Target, an SCP2 domain-containing protein from a Verrucomicrobiota bacterium: MKNERAYVLLAFTALALASPCQAQHRGTSRQHNSTPQQALDKRQDAFQGDKAKGVHASYQWELSGPNGGDWWLIVNDGTYTMGRGKIHNPSVIFVASDEDWVAMSNKTLNVPLAYLTGRLKIQGSHRLVKDLDKIFP

Starting minibinder, 68 residues: EEIFDVELFVEDNIFRFDLTEKELYKIQFNIRSIKKDPDGGYTVTLVQPDPNNPGKTKTVTLKLKKKQ

Predicted structure:
């Protein structure tokens, strides 16, 4: 079955890559992500509330570089909130450069390859990473 | 260029994806062992830094099979 493959790929960049390729469907605004903020802001369009039921997890992005920074996402039983900064004791921490995160979002960097080569570091539970991909395909 | 079906085993999870032959060469220096499987595929172990234990490494396992 290929669902887990698409799932893994989507878990690392899915919201920016799968959902917000909106240049074709949403008018003339740039949908190609140029910054991590754009990639993370667009993830909300793909939210699957039914897939978030029963999930209690917090996700932290720590992105380096000129357009980097810290963002968090909290999923709580069918809903989510998102913000800037660092949260205490996140369930999962994603660490990457701003450029690599954008490249993963735009599908110019293979996400599992980035993980295997250390360009994307994942601290915490890989099961919760799979959950994230289901929630934001 | 050849494409491989890949299964990545991390903790109790299996992640499935494709890698090209060129992409596989990018991980070659982290490979600890390669074993040919009876089905014609390969089982590969890698060594990576362990983000959950700074200063330590962990191994992960890949199963590769050439895609027709």
């Amino acid at each position: 079955m290929k669902n887990e493959r698409a799932y893994v790929l989507l878990a690392f960049t899915a919201l920016a890559l799968a959902s917000p390729c909106q240049a074709q469907h949403r008018g003339t605004s740039r949908q190609h992500n140029s910054t991590p903020q754009q990639a993370l802001d667009k993830r909300q369009d793909a939210f699957q509330g039914d897939k978030a039921k029963g999930v209690h997890a917090s996700y932290q992005w720590e992105l380096s570089g000129p357009n980097g920074g810290d963002w968090w996402l909290i999923v709580n039983d069918g809903t989510y909130t998102m913000g800037r900064g660092k949260i205490h004791n996140p369930s999962v921490i994603f660490v990457a450069s701003d450029e690599d995160w954008v490249a993963m979002s735009n599908k110019t960097l293979n996400v599992p390859l980035a993980y295997l080569t250390g360009r994307l570091k994942i601290q915490g539970s890989h099961r919760l990473v799979k959950d994230l991909d289901k929630i934001f395909p | 260029e050849e494409i491989f079906d890949v299964e990545l085993f991390v903790e109790d999870n299996i992640f499935r994806f494709d890698l090209t032959e060129k992409e596989l060469y990018k991980i070659q220096f982290n490979i600890r062992s390669i074993k040919k499987d009876p089905d014609g595929g390969y089982t590969v172990t890698l060594v990576q830094p362990d983000p959950n234990n700074p200063g330590k490494t962990k191994t992960v396992t890949l199963k590769l099979k050439k895609k027709q």

The site combined a largely hydrophobic helical patch on the target (P112, L113, Y115, L116) with a neighbouring strand, a more polar helix (H126, R127, K130) and the N-terminal helix. All structures and mutation effects came from computation, with nothing measured experimentally.

## Variant 1: position 17

Mutating F to L at position 17 made predicted binding far weaker. F17, on the binder's second strand, had rested against target P112, and with leucine the binder could not be placed reliably. The flat aromatic face probably suited the proline ring better than a smaller, branched side chain.

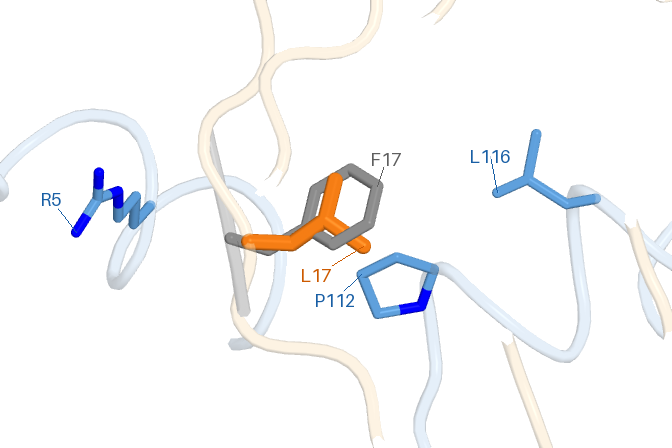
F to L at position 17, with the old side chain gray, the new one orange and target R5, P112 and L116 blue. These views use one predicted model apiece and draw its polar contacts as dashes; only those that persist from model to model count as bonds in the text.

## Variant 2: positions 17, 19 and 23

Combining F to L at position 17, L to R at position 19 and E to A at position 23 scored far below the starting sequence. Binder F17 had contacted target P112, L19 had grazed target N110 and L113, and E23 had lain against target L113. No dependable complex emerged. Since L17 alone had the same effect, the other mutations could not be judged.

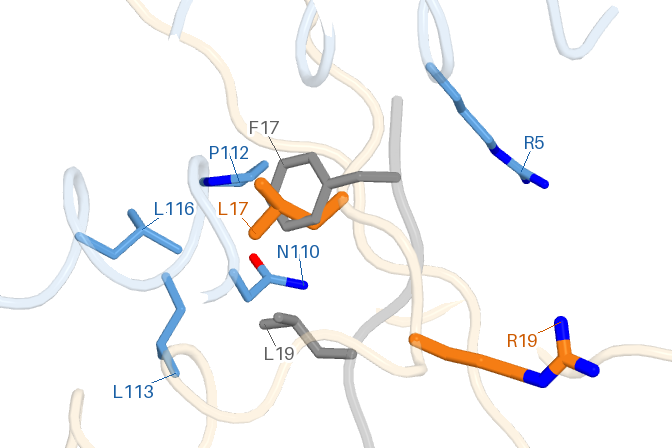
F to L at position 17 and L to R at position 19, near target N110, P112 and L113.

## Variant 3: position 51

With P to N at position 51, the design was predicted to bind better, and it became the parent sequence. The loop proline had touched target I122 and Q123. Asparagine met target K121 and I122 and hydrogen-bonded to the I122 backbone, a plausible source of the gain, as proline cannot donate such a bond. The binder also shifted, adding contacts with target Y7, F12 and Y115 that may have contributed.

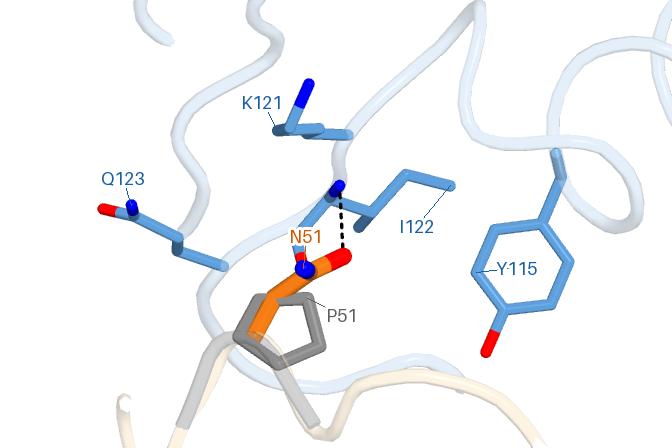
P to N at position 51, beside target K121, I122 and Q123.

## Variant 4: position 14

I to V at position 14 left predicted binding about the same and was not kept. Both residues made a backbone hydrogen bond with target K130, which apparently did not depend on the extra methyl group.

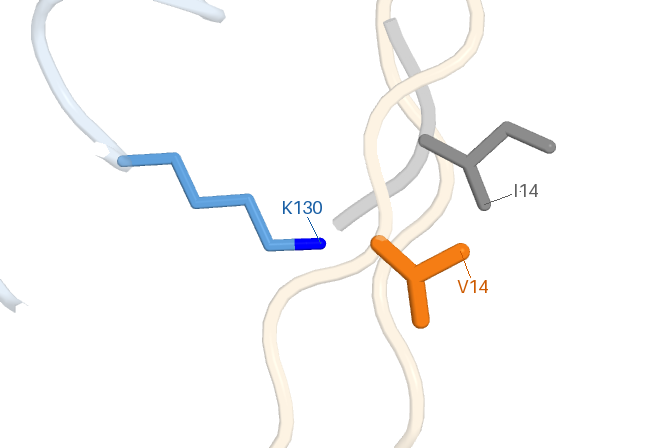
I to V at position 14, beside target K130.

## Variant 5: position 48

Predicted binding was stronger after Q to I at position 48, which was carried forward. On the binder's fourth strand, glutamine had lain against target Y115, hydrogen-bonding to it and to the target L116 backbone. Isoleucine kept only the nonpolar contact with Y115. Its hydrophobicity and preference for strands may have outweighed the lost bonds.

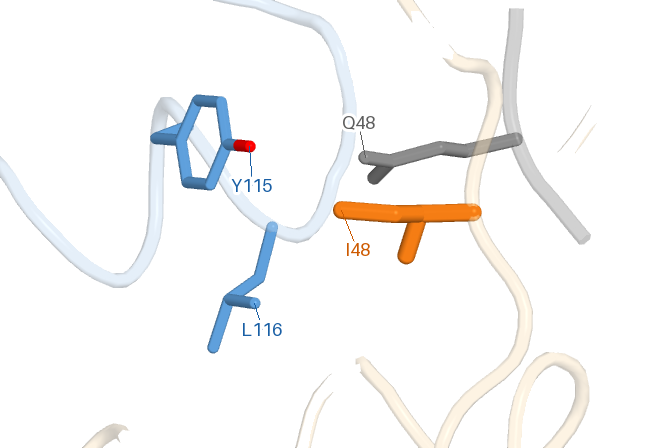
Q to I at position 48, with target Y115 and L116.

## Variant 6: position 32

R to K at position 32 scored level with the parent sequence and was dropped. Arginine had no persistent target contact. Lysine gained a backbone hydrogen bond with target R5, without evident benefit.

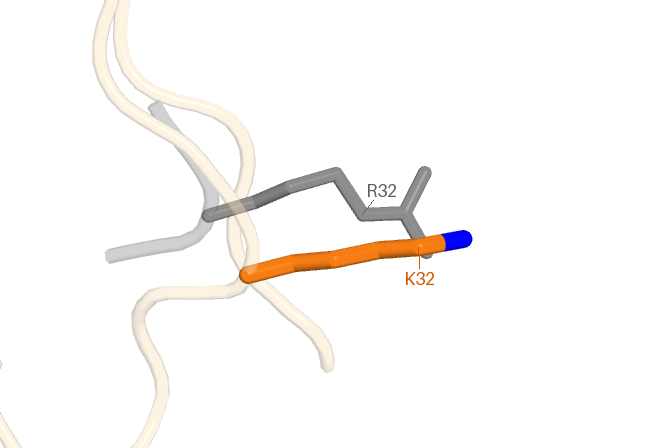
R to K at binder position 32.

## Variant 7: position 34

By the model, I to V at position 34 left the design about as likely to bind, so isoleucine stayed. It had touched target V8 and F12, whereas the shorter valine reached only V8, suggesting that this F12 contact added little.

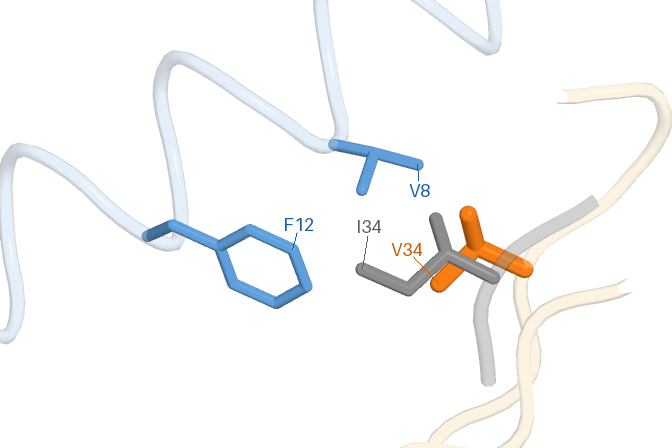
I to V at position 34, near target V8 and F12.

## Variant 8: position 21

Predicted binding was essentially unchanged by E to L at position 21, which was not retained. This helical glutamate had only brushed target A16, and leucine found no lasting partner for its hydrophobic surface.

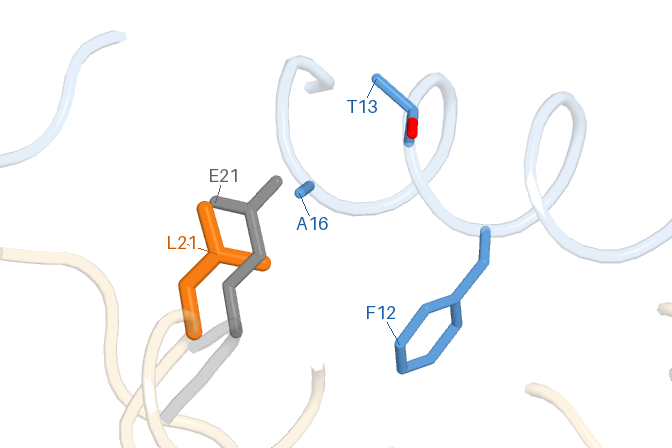
E to L at position 21, with target F12, T13 and A16.

## Variant 9: positions 13, 15 and 25

Together, N to E at position 13, F to Y at position 15 and Y to E at position 25 strengthened predicted binding, and all three entered the parent sequence. Binder N13 had contacted target R127, while E13 also reached target H126 and K130, placing an acid beside a basic surface. Binder Y15 preserved the ring contacts with target H126 and K130 and added a hydrogen bond to H126. Binder E25 lay against target L9, whereas tyrosine had skimmed target F12 and T13. Charge complementarity and the new bond may have helped, but no mutation was tested alone.

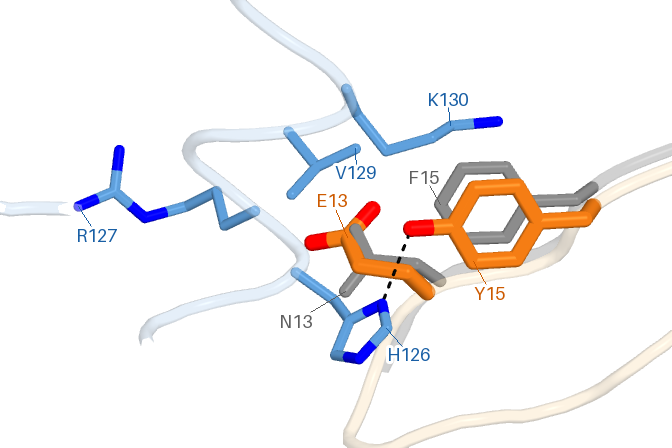
N to E at position 13 and F to Y at position 15, with target H126, R127 and K130.

## Variant 10: position 3

I to V at position 3 was predicted to bind about as well as the parent sequence and was set aside. Neither residue engaged the target consistently, and contacts gained elsewhere made no apparent difference.

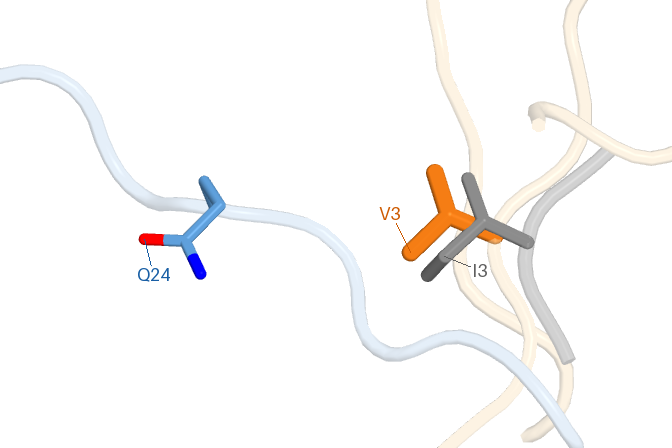
I to V at position 3, near target Q24.

## Variant 11: position 25

The charge reversal E to K at position 25 scored about the same and was not adopted. Lysine lost the contact with target L9, implying that neither that contact nor the negative charge was essential.

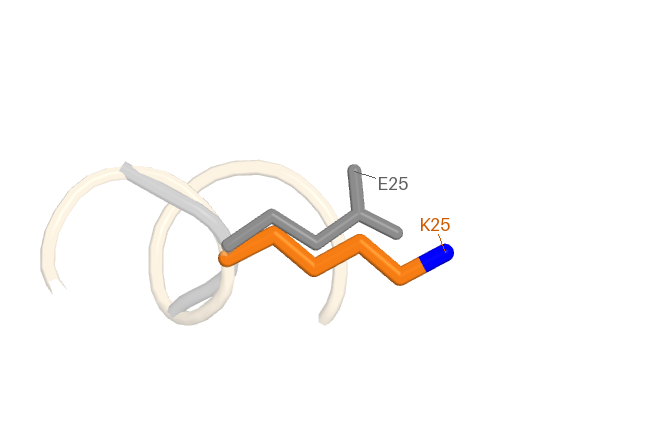
E to K at binder position 25.

## Variant 12: position 34

In the updated parent sequence, I to V at position 34 again left predicted binding similar and was not kept. Valine held on to target V8 but lost target F12, which binder F4 now contacted.

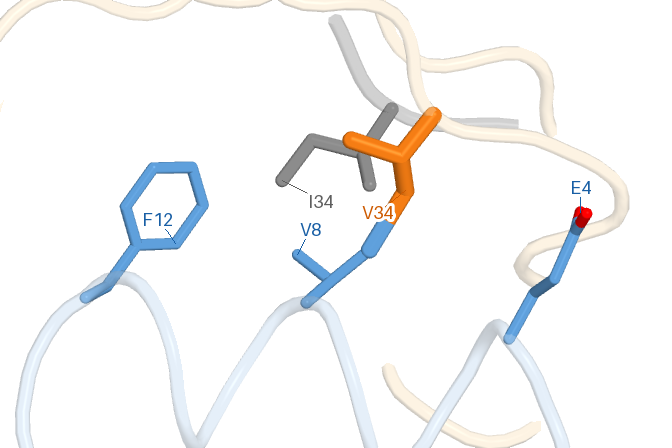
I to V at position 34, with target E4, V8 and F12.

## Variant 13: position 21

E to D at position 21 scored on a par with the parent sequence, which was retained. Glutamate by now rested on target T13, while aspartate only grazed target A16. As with leucine, the position appeared tolerant.

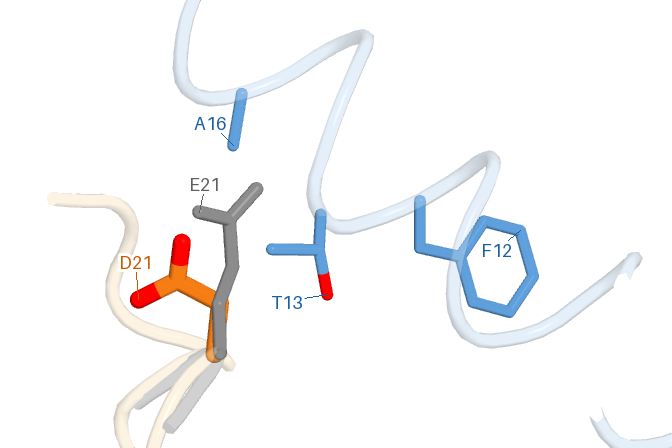
E to D at position 21, near target F12, T13 and A16.

## Variant 14: position 13

E to F at position 13 made the design far less likely to bind, by the model, and was rejected. Glutamate had sat against target H126, R127 and K130, but phenylalanine yielded no reliable arrangement. A bulky nonpolar ring probably suited this charged surface less than either glutamate or the original asparagine.

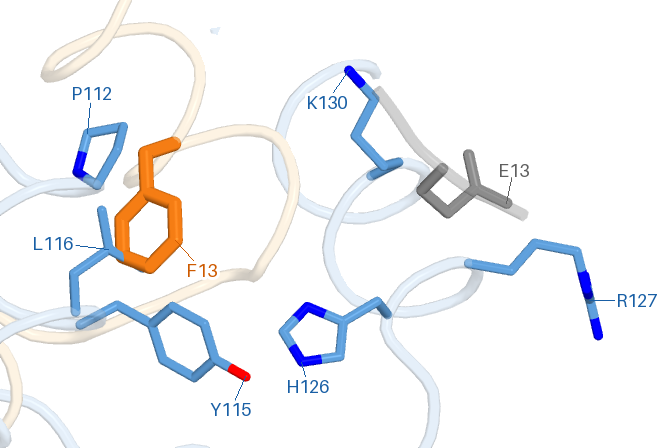
E to F at position 13, with target residues including H126, R127 and K130.

## Variant 15: positions 8, 23 and 48

A variant with L to F at position 8, E to D at position 23 and I to R at position 48 was predicted to bind far worse and was discarded. Binder F8 added target P112 to leucine's contacts with target Y115 and L116. Binder D23 lost glutamate's salt bridge to target R26, and R48 added hydrogen bonds to the existing contact with target Y115. The binder shifted, losing a backbone hydrogen bond with target N110. Extra bulk or charge at the hydrophobic patch may have been responsible, though the cause was not isolated.

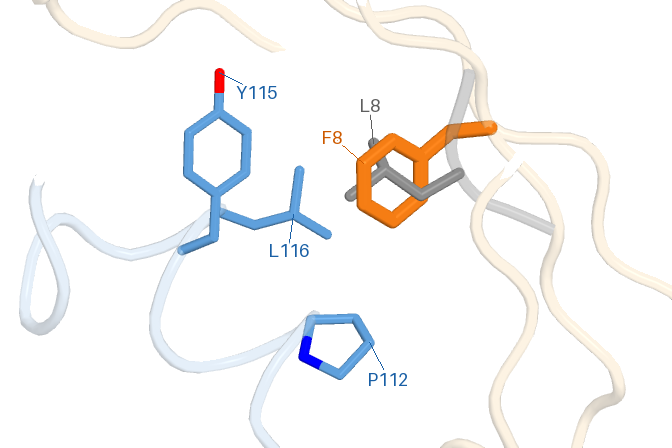
L to F at position 8, beside target P112, Y115 and L116.

## Variant 16: positions 3, 23 and 44

Predicted binding held steady with I to V at position 3, E to D at position 23 and V to A at position 44, none of which was kept. Position 3 still lacked a stable contact, and position 44 lost a marginal one with target F12. Binder D23 stayed against target L113 but again lost the bridge to target R26. That loss seemed tolerable, pointing to position 8 or 48 as the likelier problem in variant 15.

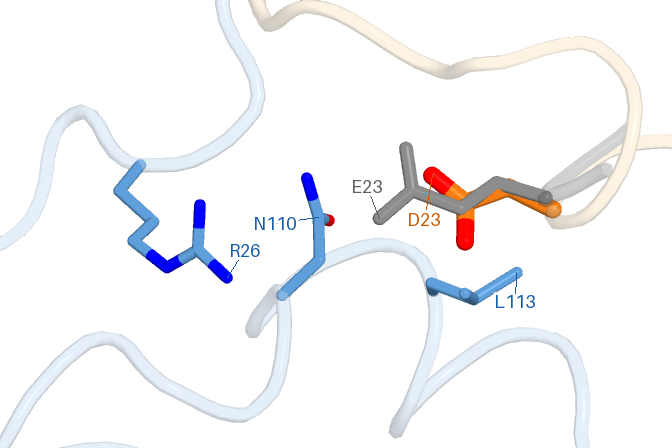
E to D at position 23, with target R26, N110 and L113.

## Variant 17: position 34

I to T at position 34 scored about even with the parent sequence and was not adopted. The more polar threonine gave up steady contact with both target V8 and F12, suggesting that this position contributed little.

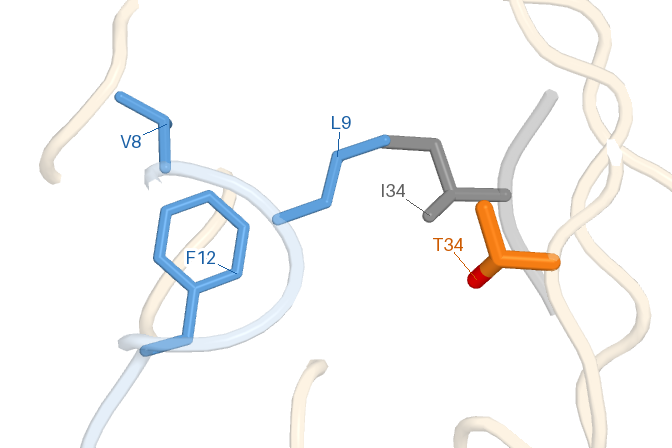
I to T at position 34, near target V8, L9 and F12.

## The resulting design

The best design was variant 9, which scored far above the start. It carried N to E at position 13, F to Y at position 15, Y to E at position 25, Q to I at position 48 and P to N at position 51.

Its sequence: EEIFDVELFVEDEIYRFDLTEKELEKIQFNIRSIKKDPDGGYTVTLVIPDNNNPGKTKTVTLKLKKKQ

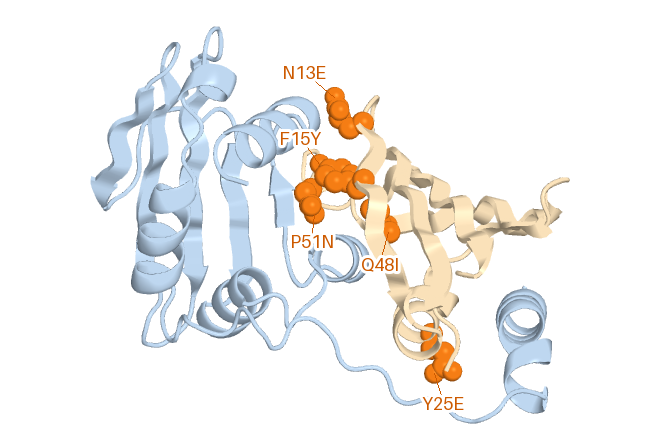
The final complex, with the target pale blue, the binder pale orange and side chains differing from the start as orange spheres.

The predictions favored nonpolar cover for the target's hydrophobic patch: an aromatic residue at binder position 17 against target P112, and aliphatic residues at positions 48 and 8 against target Y115 and L116. Around the patch they favored polar partners, with binder N51 bonding to the target I122 backbone and binder E13 and Y15, introduced together, facing the target's H126 to K130 helix. Binder positions 3, 14, 21, 25, 32 and 34 tolerated the substitutions tried. The changes to avoid were leucine at position 17, phenylalanine at position 13 and, on less direct evidence, phenylalanine at position 8 together with arginine at position 48.